# Mutations in a minibinder against a DUF669 domain-containing protein

The target was a DUF669 domain-containing protein.

Target sequence: MKPINWTEVQESTGSTILEPGAYVCRITDVHDVPGKEYLWVVFDVIEGPNAGIYAKMGPDDEWKHRFAQSYKDTAKGMFKAFYTRIQESNPGFVWNGTDERQFIGKEIGLLFRKEYYTGNDGADKERTVVDYAICSQDVRSGNFKVREPNDRRDDKSVPFGEARPYVAPAPMTGAYSPNGQTMDYSDVPFM

Starting binder sequence: SKRFGRIPDAMLADFRAKMMKAINNNASMQEAFMLMMDFDDQLEEAMKGDPNEEEAASVLGDFINEYYNAHTATGDKAKLKAIVDKFIAAV

Modelled complex:
């Protein structure tokens, strides 16, 4: 067998799926989608056995570890709940009310749920999706409740994963919420 | 709609059906919010140019807040369904 430097070899792995639960995360990037009035909030896990689970993912895999946060007028109360959880999770941080880039590097708790769905190939599939944000200290103290799995395998009314997020910094692809009708909806945490 | 005559009854019935199905299927807050934002787009179009447009949006915003608070507190299905029906009755 030829000598191989295994320290330089990337392990070939399948998708890593988080178990349902709450995780202490850091926001790693934020993308504004102004035509749709929402943010893509990109995250990674920073505590526990899953710490860094998304750290080696490239731009094409961003959709696996992001969620949408709307700032439409009707959603401002929910947006305030979102940034309030960030302020609670980062003592001394006060958001200036305008610059979403201030969320980058901030800690937040995320509550995840199991979701069952039918893949584009007709196969039964599962994923773990973001439910909502909580204070990171509530994750550490166990002050949360994971809800029952969402079973969407019989849902034919909206091909939810057809708007598969293309990970692109370009604003024109940020209109993915118009439902470009892609056949792969498996990995959109929101939209 | 009883309060906002521009809102078609079929649009309200469709939204209610989607929300009730989502609640029965244990929808995440993210999924529920998607349904609400799709409805917000429909409401905005239906109310375009109506003098009550801002009031209708305010009623929707109050519903979204109430639903979010109930979902994050307990997620009790009966409570969530009551909040949806309260909204349908308010518009």
């Amino acid at each position: 067998m030829k000598p191989i430097n295994w320290t330089e070899v990337q392990e070939s792995t399948g998708s890593t799926i988080l178990e349902p639960g709450a995780y202490v995360c850091r926001i790693t990037d934020v993308h504004d989608v102004p035509g749709k009035e929402y943010l893509w909030v990109v995250f990674d896990v920073i505590e526990g056995p899953n710490a860094g689970i998304y750290a080696k993912m490239g731009p094409d895999d961003e959709w696996k570890h992001r969620f949408a946060q709307s700032y439409k007028d009707t959603a401002k109360g929910m947006f305030k709940a979102f940034y309030t959880r960030i302020q609670e999770s980062n003592p001394g941080f006060v958001w200036n009310g305008t610059d979403e880039r201030q969320f980058i590097g901030k800690e937040i708790g995320l509550l995840f749920r199991k979701e069952y769905y039918t893949g584009n190939d007709g196969a039964d599939k599962e994923r773990t999706v973001v439910d909502y944000a909580i204070c990171s200290q509530d994750v550490r103290s166990g002050n949360f409740k994971v809800r029952e799995p969402n079973d969407r395998r019989d849902d034919k009314s909206v091909p939810f994963g057809e708007a598969r997020p293309y990970v692109a910094p370009a604003p024109m692809t940020g209109a993915y919420s118009p439902n470009g009708q892609t056949m792969d909806y498996s990995d959109v945490p929101f939209m | 709609s009883k309060r906002f005559g521009r809102i078609p009854d079929a649009m309200l019935a469709d939204f209610r059906a989607k929300m009730m199905k989502a609640i029965n299927n244990n929808a995440s807050m993210q999924e529920a919010f998607m349904l609400m934002m799709d409805f917000d787009d429909q409401l905005e179009e239906a109310m375009k140019g109506d003098p009550n447009e801002e009031e209708a949006a305010s009623v929707l915003g109050d519903f979204i807040n109430e639903y979010y608070n109930a979902h994050t507190a307990t997620g009790d299905k009966a409570k969530l369904k009551a909040i949806v029906d309260k909204f349908i009755a308010a518009v």

All structures and outcomes here were computed predictions, untested by experiment.

1. Modelling placed A27L far below its parent, the starting design. The binder's loop residue A27 made a backbone hydrogen bond to target R113. Leucine kept it, added another to target N150 and lay against N150 and R152. These contacts did not explain the loss, though the loop may have had little room for a larger side chain.

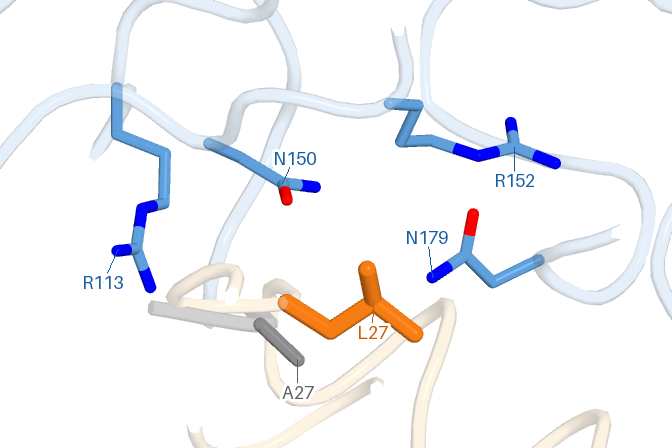
A27L with target R113, N150 and R152, showing the old side chain in gray, the new one in orange and the target's residues in blue. Throughout, dashed lines are the polar contacts of just the one model drawn; only those that persist from model to model count as bonds in the text.

2. The call for S28T was a rise in predicted binding. Serine, in the same loop, rested against target D131, whereas threonine reached both D131 and R113. The extra methyl group probably filled a small space while preserving the hydroxyl. This variant became the parent.

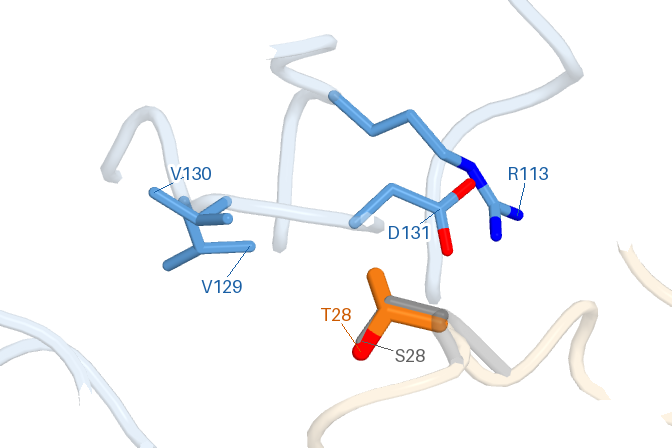
S28T with target R113, V129, V130 and D131.

3. In short, A27F was expected to bind far worse. Phenylalanine retained the backbone bond to target R113 and, like leucine, pressed against N150 and R152. The two results suggested that hydrophobic bulk suited this polar patch poorly, and alanine stayed.

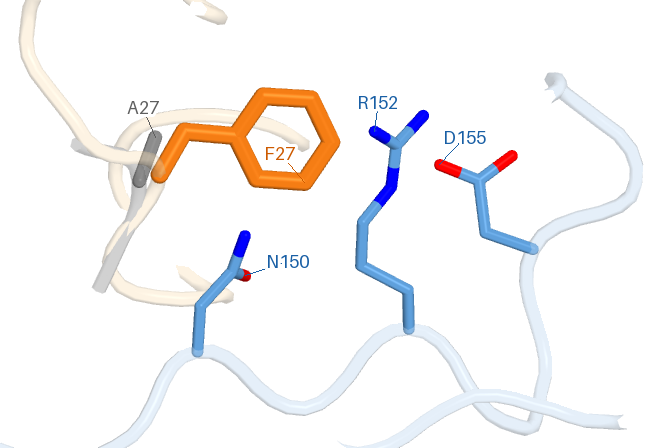
A27F with target N150, R152 and D155.

4. The predicted effect of G75R, judged against the parent, was a large reduction in binding. This loop glycine only grazed target R147. Arginine found no lasting partner, and the binder shifted. Lost flexibility or repulsion from R147 might have been responsible; glycine was kept.

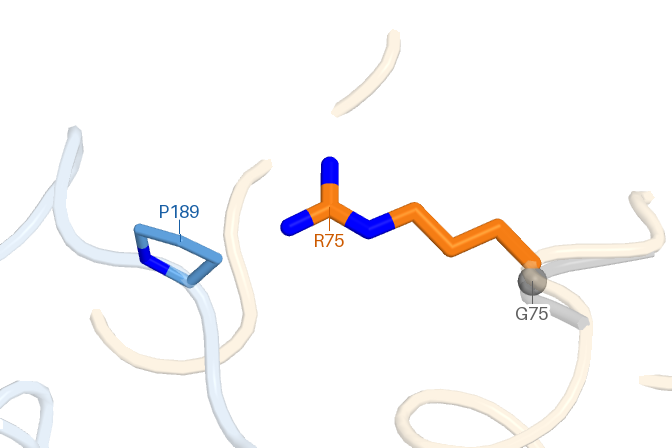
G75R with target P189, the old binder superimposed on the new pose.

5. The computation put T28H far below the parent. Threonine had fitted against target R113 and D131, but with histidine the binder could not be placed reliably. The ring was perhaps too large for the site, and threonine remained.

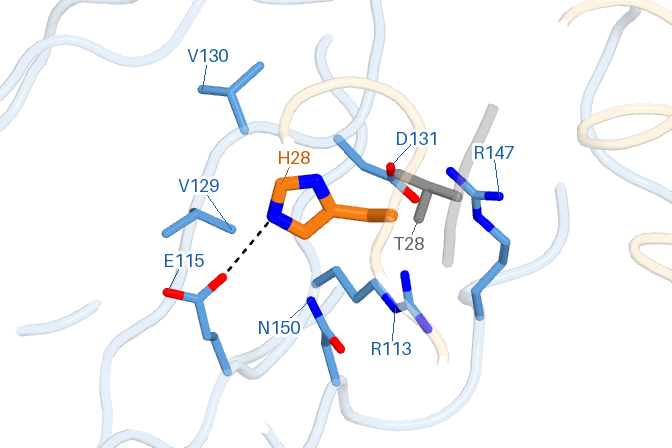
T28H with target R113, E115, D131 and their neighbors.

6. For M37S, the call was a steep fall in predicted binding. Methionine extended from the binder's second helix to target K72 and A75, while the serine variant gave no dependable model of the complex. A short polar group presumably could not replace that nonpolar contact, and the mutation was dropped.

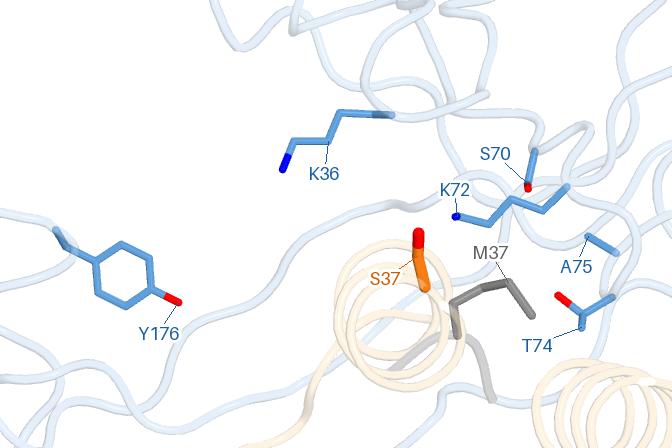
M37S with target S70, K72, T74 and A75.

7. The forecast for Q30S with F33Y, in brief, was far worse binding. In the parent's second helix, Q30 touched target V130 and F33 lay across S70, A75 and M78. The variant's position on the target was uncertain. Either shortening the glutamine or adding a hydroxyl to the ring could have done the harm, and neither mutation was kept.

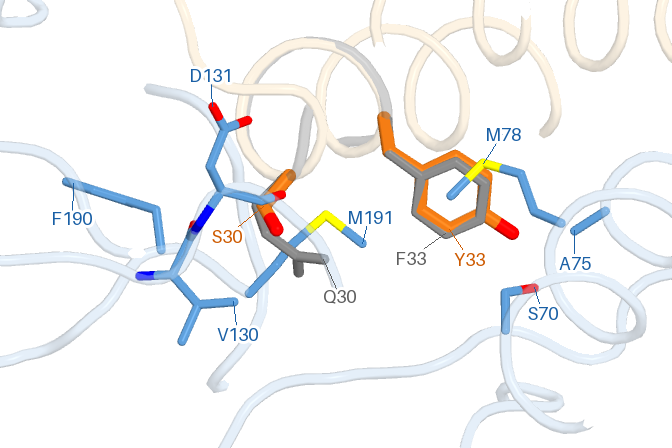
Q30S and F33Y overlaid on the earlier design's pose, with target S70, A75, M78 and V130.

8. The effect of T28N on modelled binding was a reduction. Asparagine still met target R113 and D131, but binder N26 lost its packing against target E148, as did binder M29 against target Y132. Threonine, which was retained, may have set the loop's shape better with its compact, branched side chain.

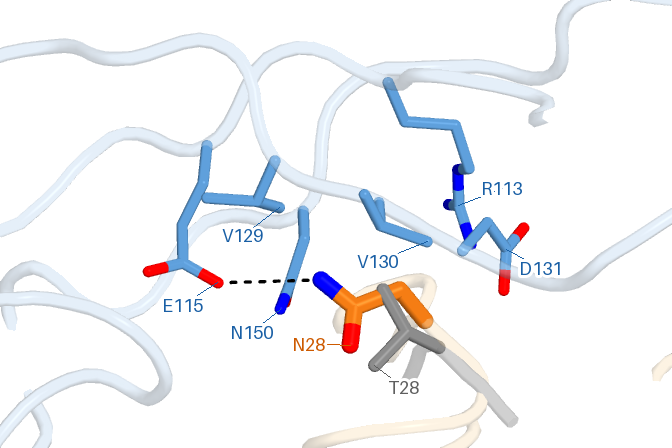
T28N with target R113, D131, N150 and their neighbors.

9. Modelling placed N65L about level with the parent. Asparagine, in the binder's third helix, only brushed target G77 and M78. Leucine settled against G77, but the binder moved and its N26 parted from target E148. Gain and loss may have cancelled, and the parent was unchanged.

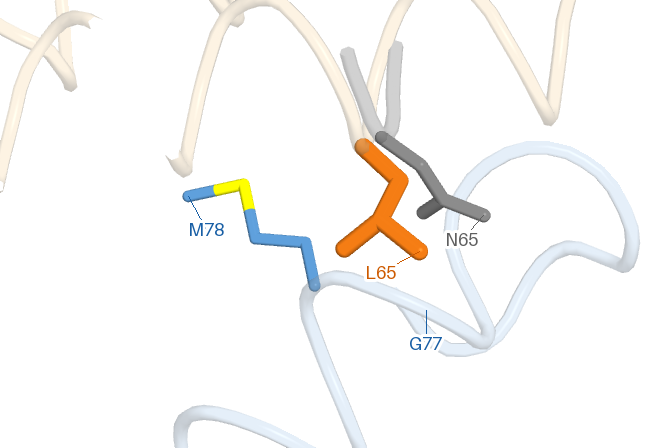
N65L with target G77 and M78.

10. The call for M29H was that predicted binding went sharply down. Like methionine at this position in the second helix, histidine contacted target M78 and Y132 and made a backbone hydrogen bond to D131. The pose shifted, bringing binder D40 against target K72. The contacts offered no clear explanation, though a rigid polar ring may have fitted less well than a flexible chain. Methionine stayed.

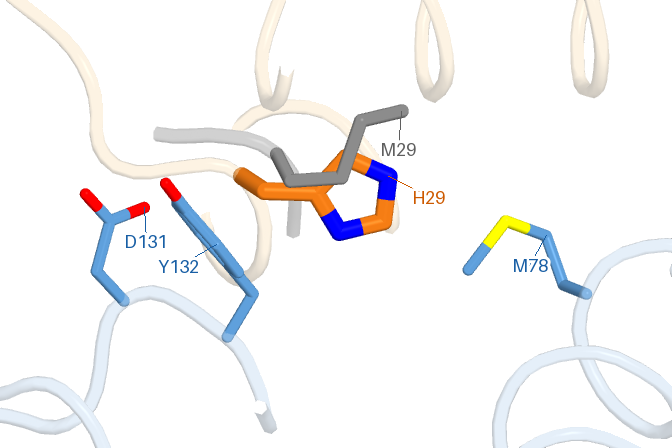
M29H with target M78, D131 and Y132.

11. In short, F33V with T72D was predicted to bind far worse. Binder F33 had covered target S70, A75 and M78, and T72, in the third helix, had leaned on target Y132. No trustworthy pose emerged for the variant, which was discarded. Valine may have been too short, or aspartate unwelcome beside the aromatic ring, but the trial could not separate the two.

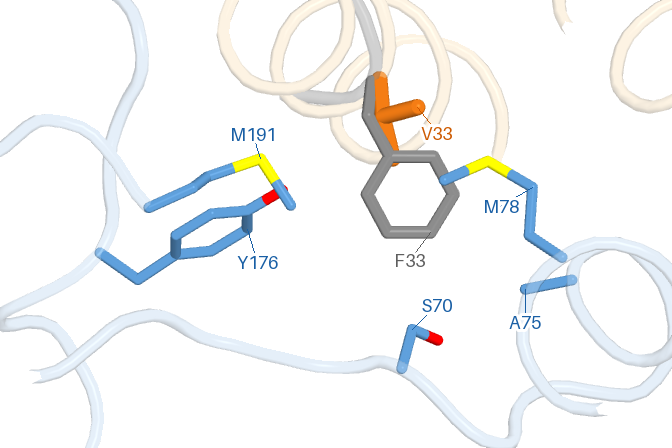
F33V overlaid on the earlier design's pose, with target S70, A75 and M78.

12. Judged against the parent, the computed effect of N25R with M34F was an improvement. N25, in the binder's first helix, had hydrogen-bonded to the backbone of target D151. Arginine kept the bond between the two backbones, added one to target N150 and lay along D151, R152 and D155. It also formed a salt bridge with D155, which perhaps offset the like charge of R152. In the second helix, the change from methionine to phenylalanine exchanged contacts with target Y176 and F190 for A68 and M191. As the pose shifted, binder K21 closed on target D155, binder Q30 bonded to the backbone of target A68, and binder M29 left target Y132. Neither mutation could be credited alone, and both entered the parent.

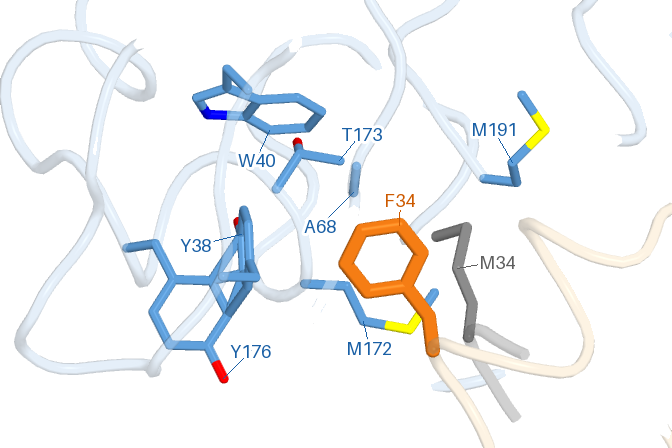
M34F with target Y38, A68, Y176 and M191.

13. The prediction placed N26Q with E31R below the parent. Binder N26, in the loop, had touched target E148 and bonded to the backbone of P149; glutamine kept only the backbone bond to target R113. Binder E31, in the second helix, had formed a hydrogen bond with target N150 and a salt bridge with R152, despite lying near the acidic E115. Arginine there made no steady contact. The binder shifted, its T74 gaining a backbone bond to target R147 and its R25 losing bonds to target N150 and D151. The pair appeared to disrupt a polar network and was not kept.

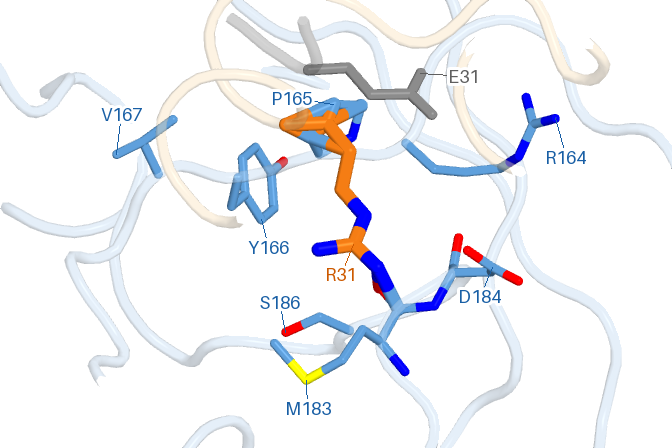
E31R with target R164, Y166, D184 and their neighbors.

14. For F33Q, the call was that predicted binding went up. Phenylalanine had offered only packing, against target S70, A75 and M78. Glutamine still touched S70 and M78 and added hydrogen bonds to the backbone of A68 and S70. Its amide probably satisfied polar groups that the ring had merely covered. Binder Q30 also reached target F190, while binder M29 left target M78. This variant became the parent.

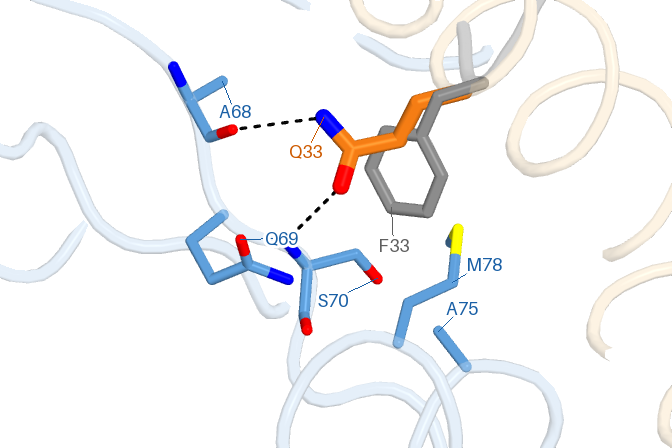
F33Q with target A68, Q69, S70, A75 and M78.

15. Put briefly, K21S with L35M was expected to leave binding about the same. K21, in the binder's first helix, had formed a salt bridge with target D155, which serine scarcely reached. Neither residue at position 35 engaged the target steadily. Binder R25 and Q30 lost packing against target D155 and F190, respectively, but binder T28 regained target R113 and Q30 formed a backbone bond with target D131. These changes may have balanced, and neither mutation was carried forward.

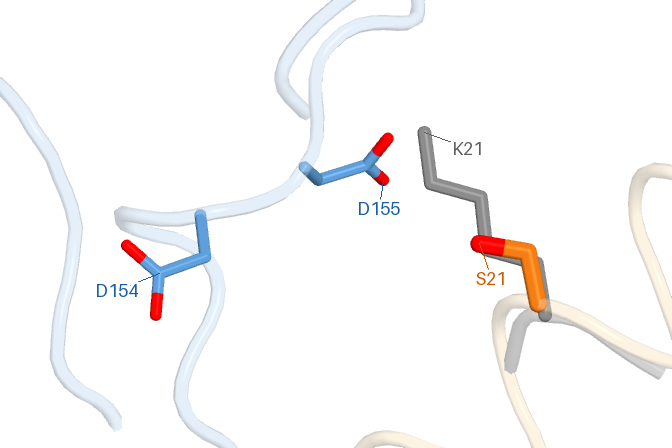
K21S with target D154 and D155.

16. The modelled effect of K21Q with M29K was a large reduction in binding. Glutamine lost the salt bridge to target D155. Position 29 gave up its backbone bond to target D131, and in a different pose the lysine paired with target E88, near the like-charged R85. A charge may have been hard to accommodate at the original site, although the trial did not isolate it. The parent was retained.

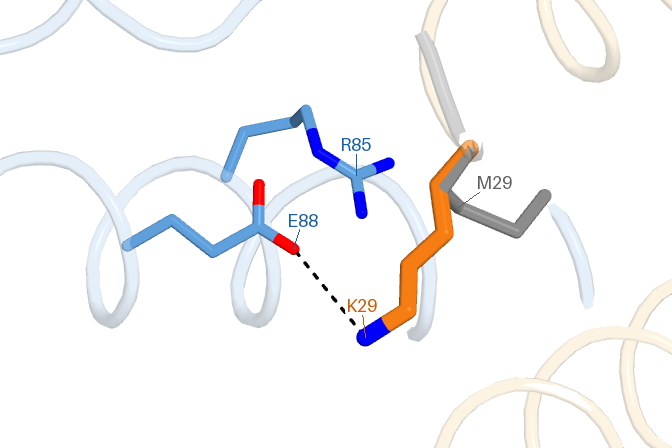
M29K with target R85 and E88, the old binder superimposed on the new pose.

The best design came from trial 14. It carried N25R, S28T, F33Q and M34F, had a confidently modelled interface and was predicted to bind far better than the start.

Final binder sequence: SKRFGRIPDAMLADFRAKMMKAINRNATMQEAQFLMMDFDDQLEEAMKGDPNEEEAASVLGDFINEYYNAHTATGDKAKLKAIVDKFIAAV

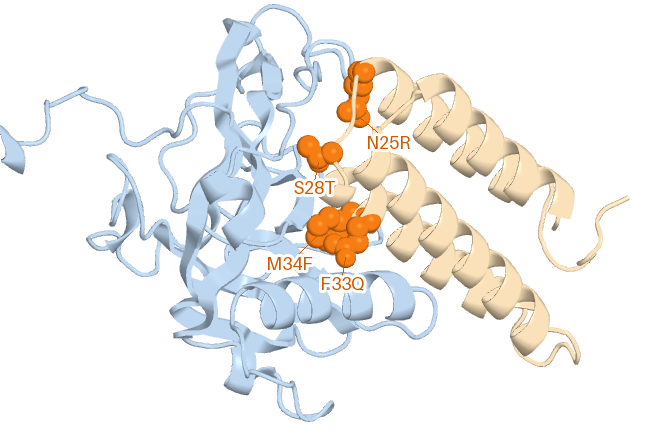
The final complex, with the target in pale blue, the binder in pale orange and the side chains changed from the start as orange spheres.

The predictions favored a compact binder loop, with alanine at 27 and threonine at 28, and backbone bonds from positions 26, 27 and 29 to target R113 and D131. Around it they favored polar partners: N26 for target E148 and P149, E31 for target N150, and R25 (tested only alongside F34) for target D151 and D155.

In the second helix they preferred flexible methionines at 29 and 37, glutamines at 30 and 33 bonded to the target backbone, and F34 against target Y38, A68 and F190. Binder D40 and D41 met target K72, and L60, I64, Y68, H71 and T72 covered target T74, M78, A81 and Y132, though none of these was varied alone. Positions 21, 35 and 65 tolerated some change. The predictions argued against bulk at 27 or 28, histidine at 29, serine at 37 and arginine at 75, and less certainly against positive charge at 29 or 31.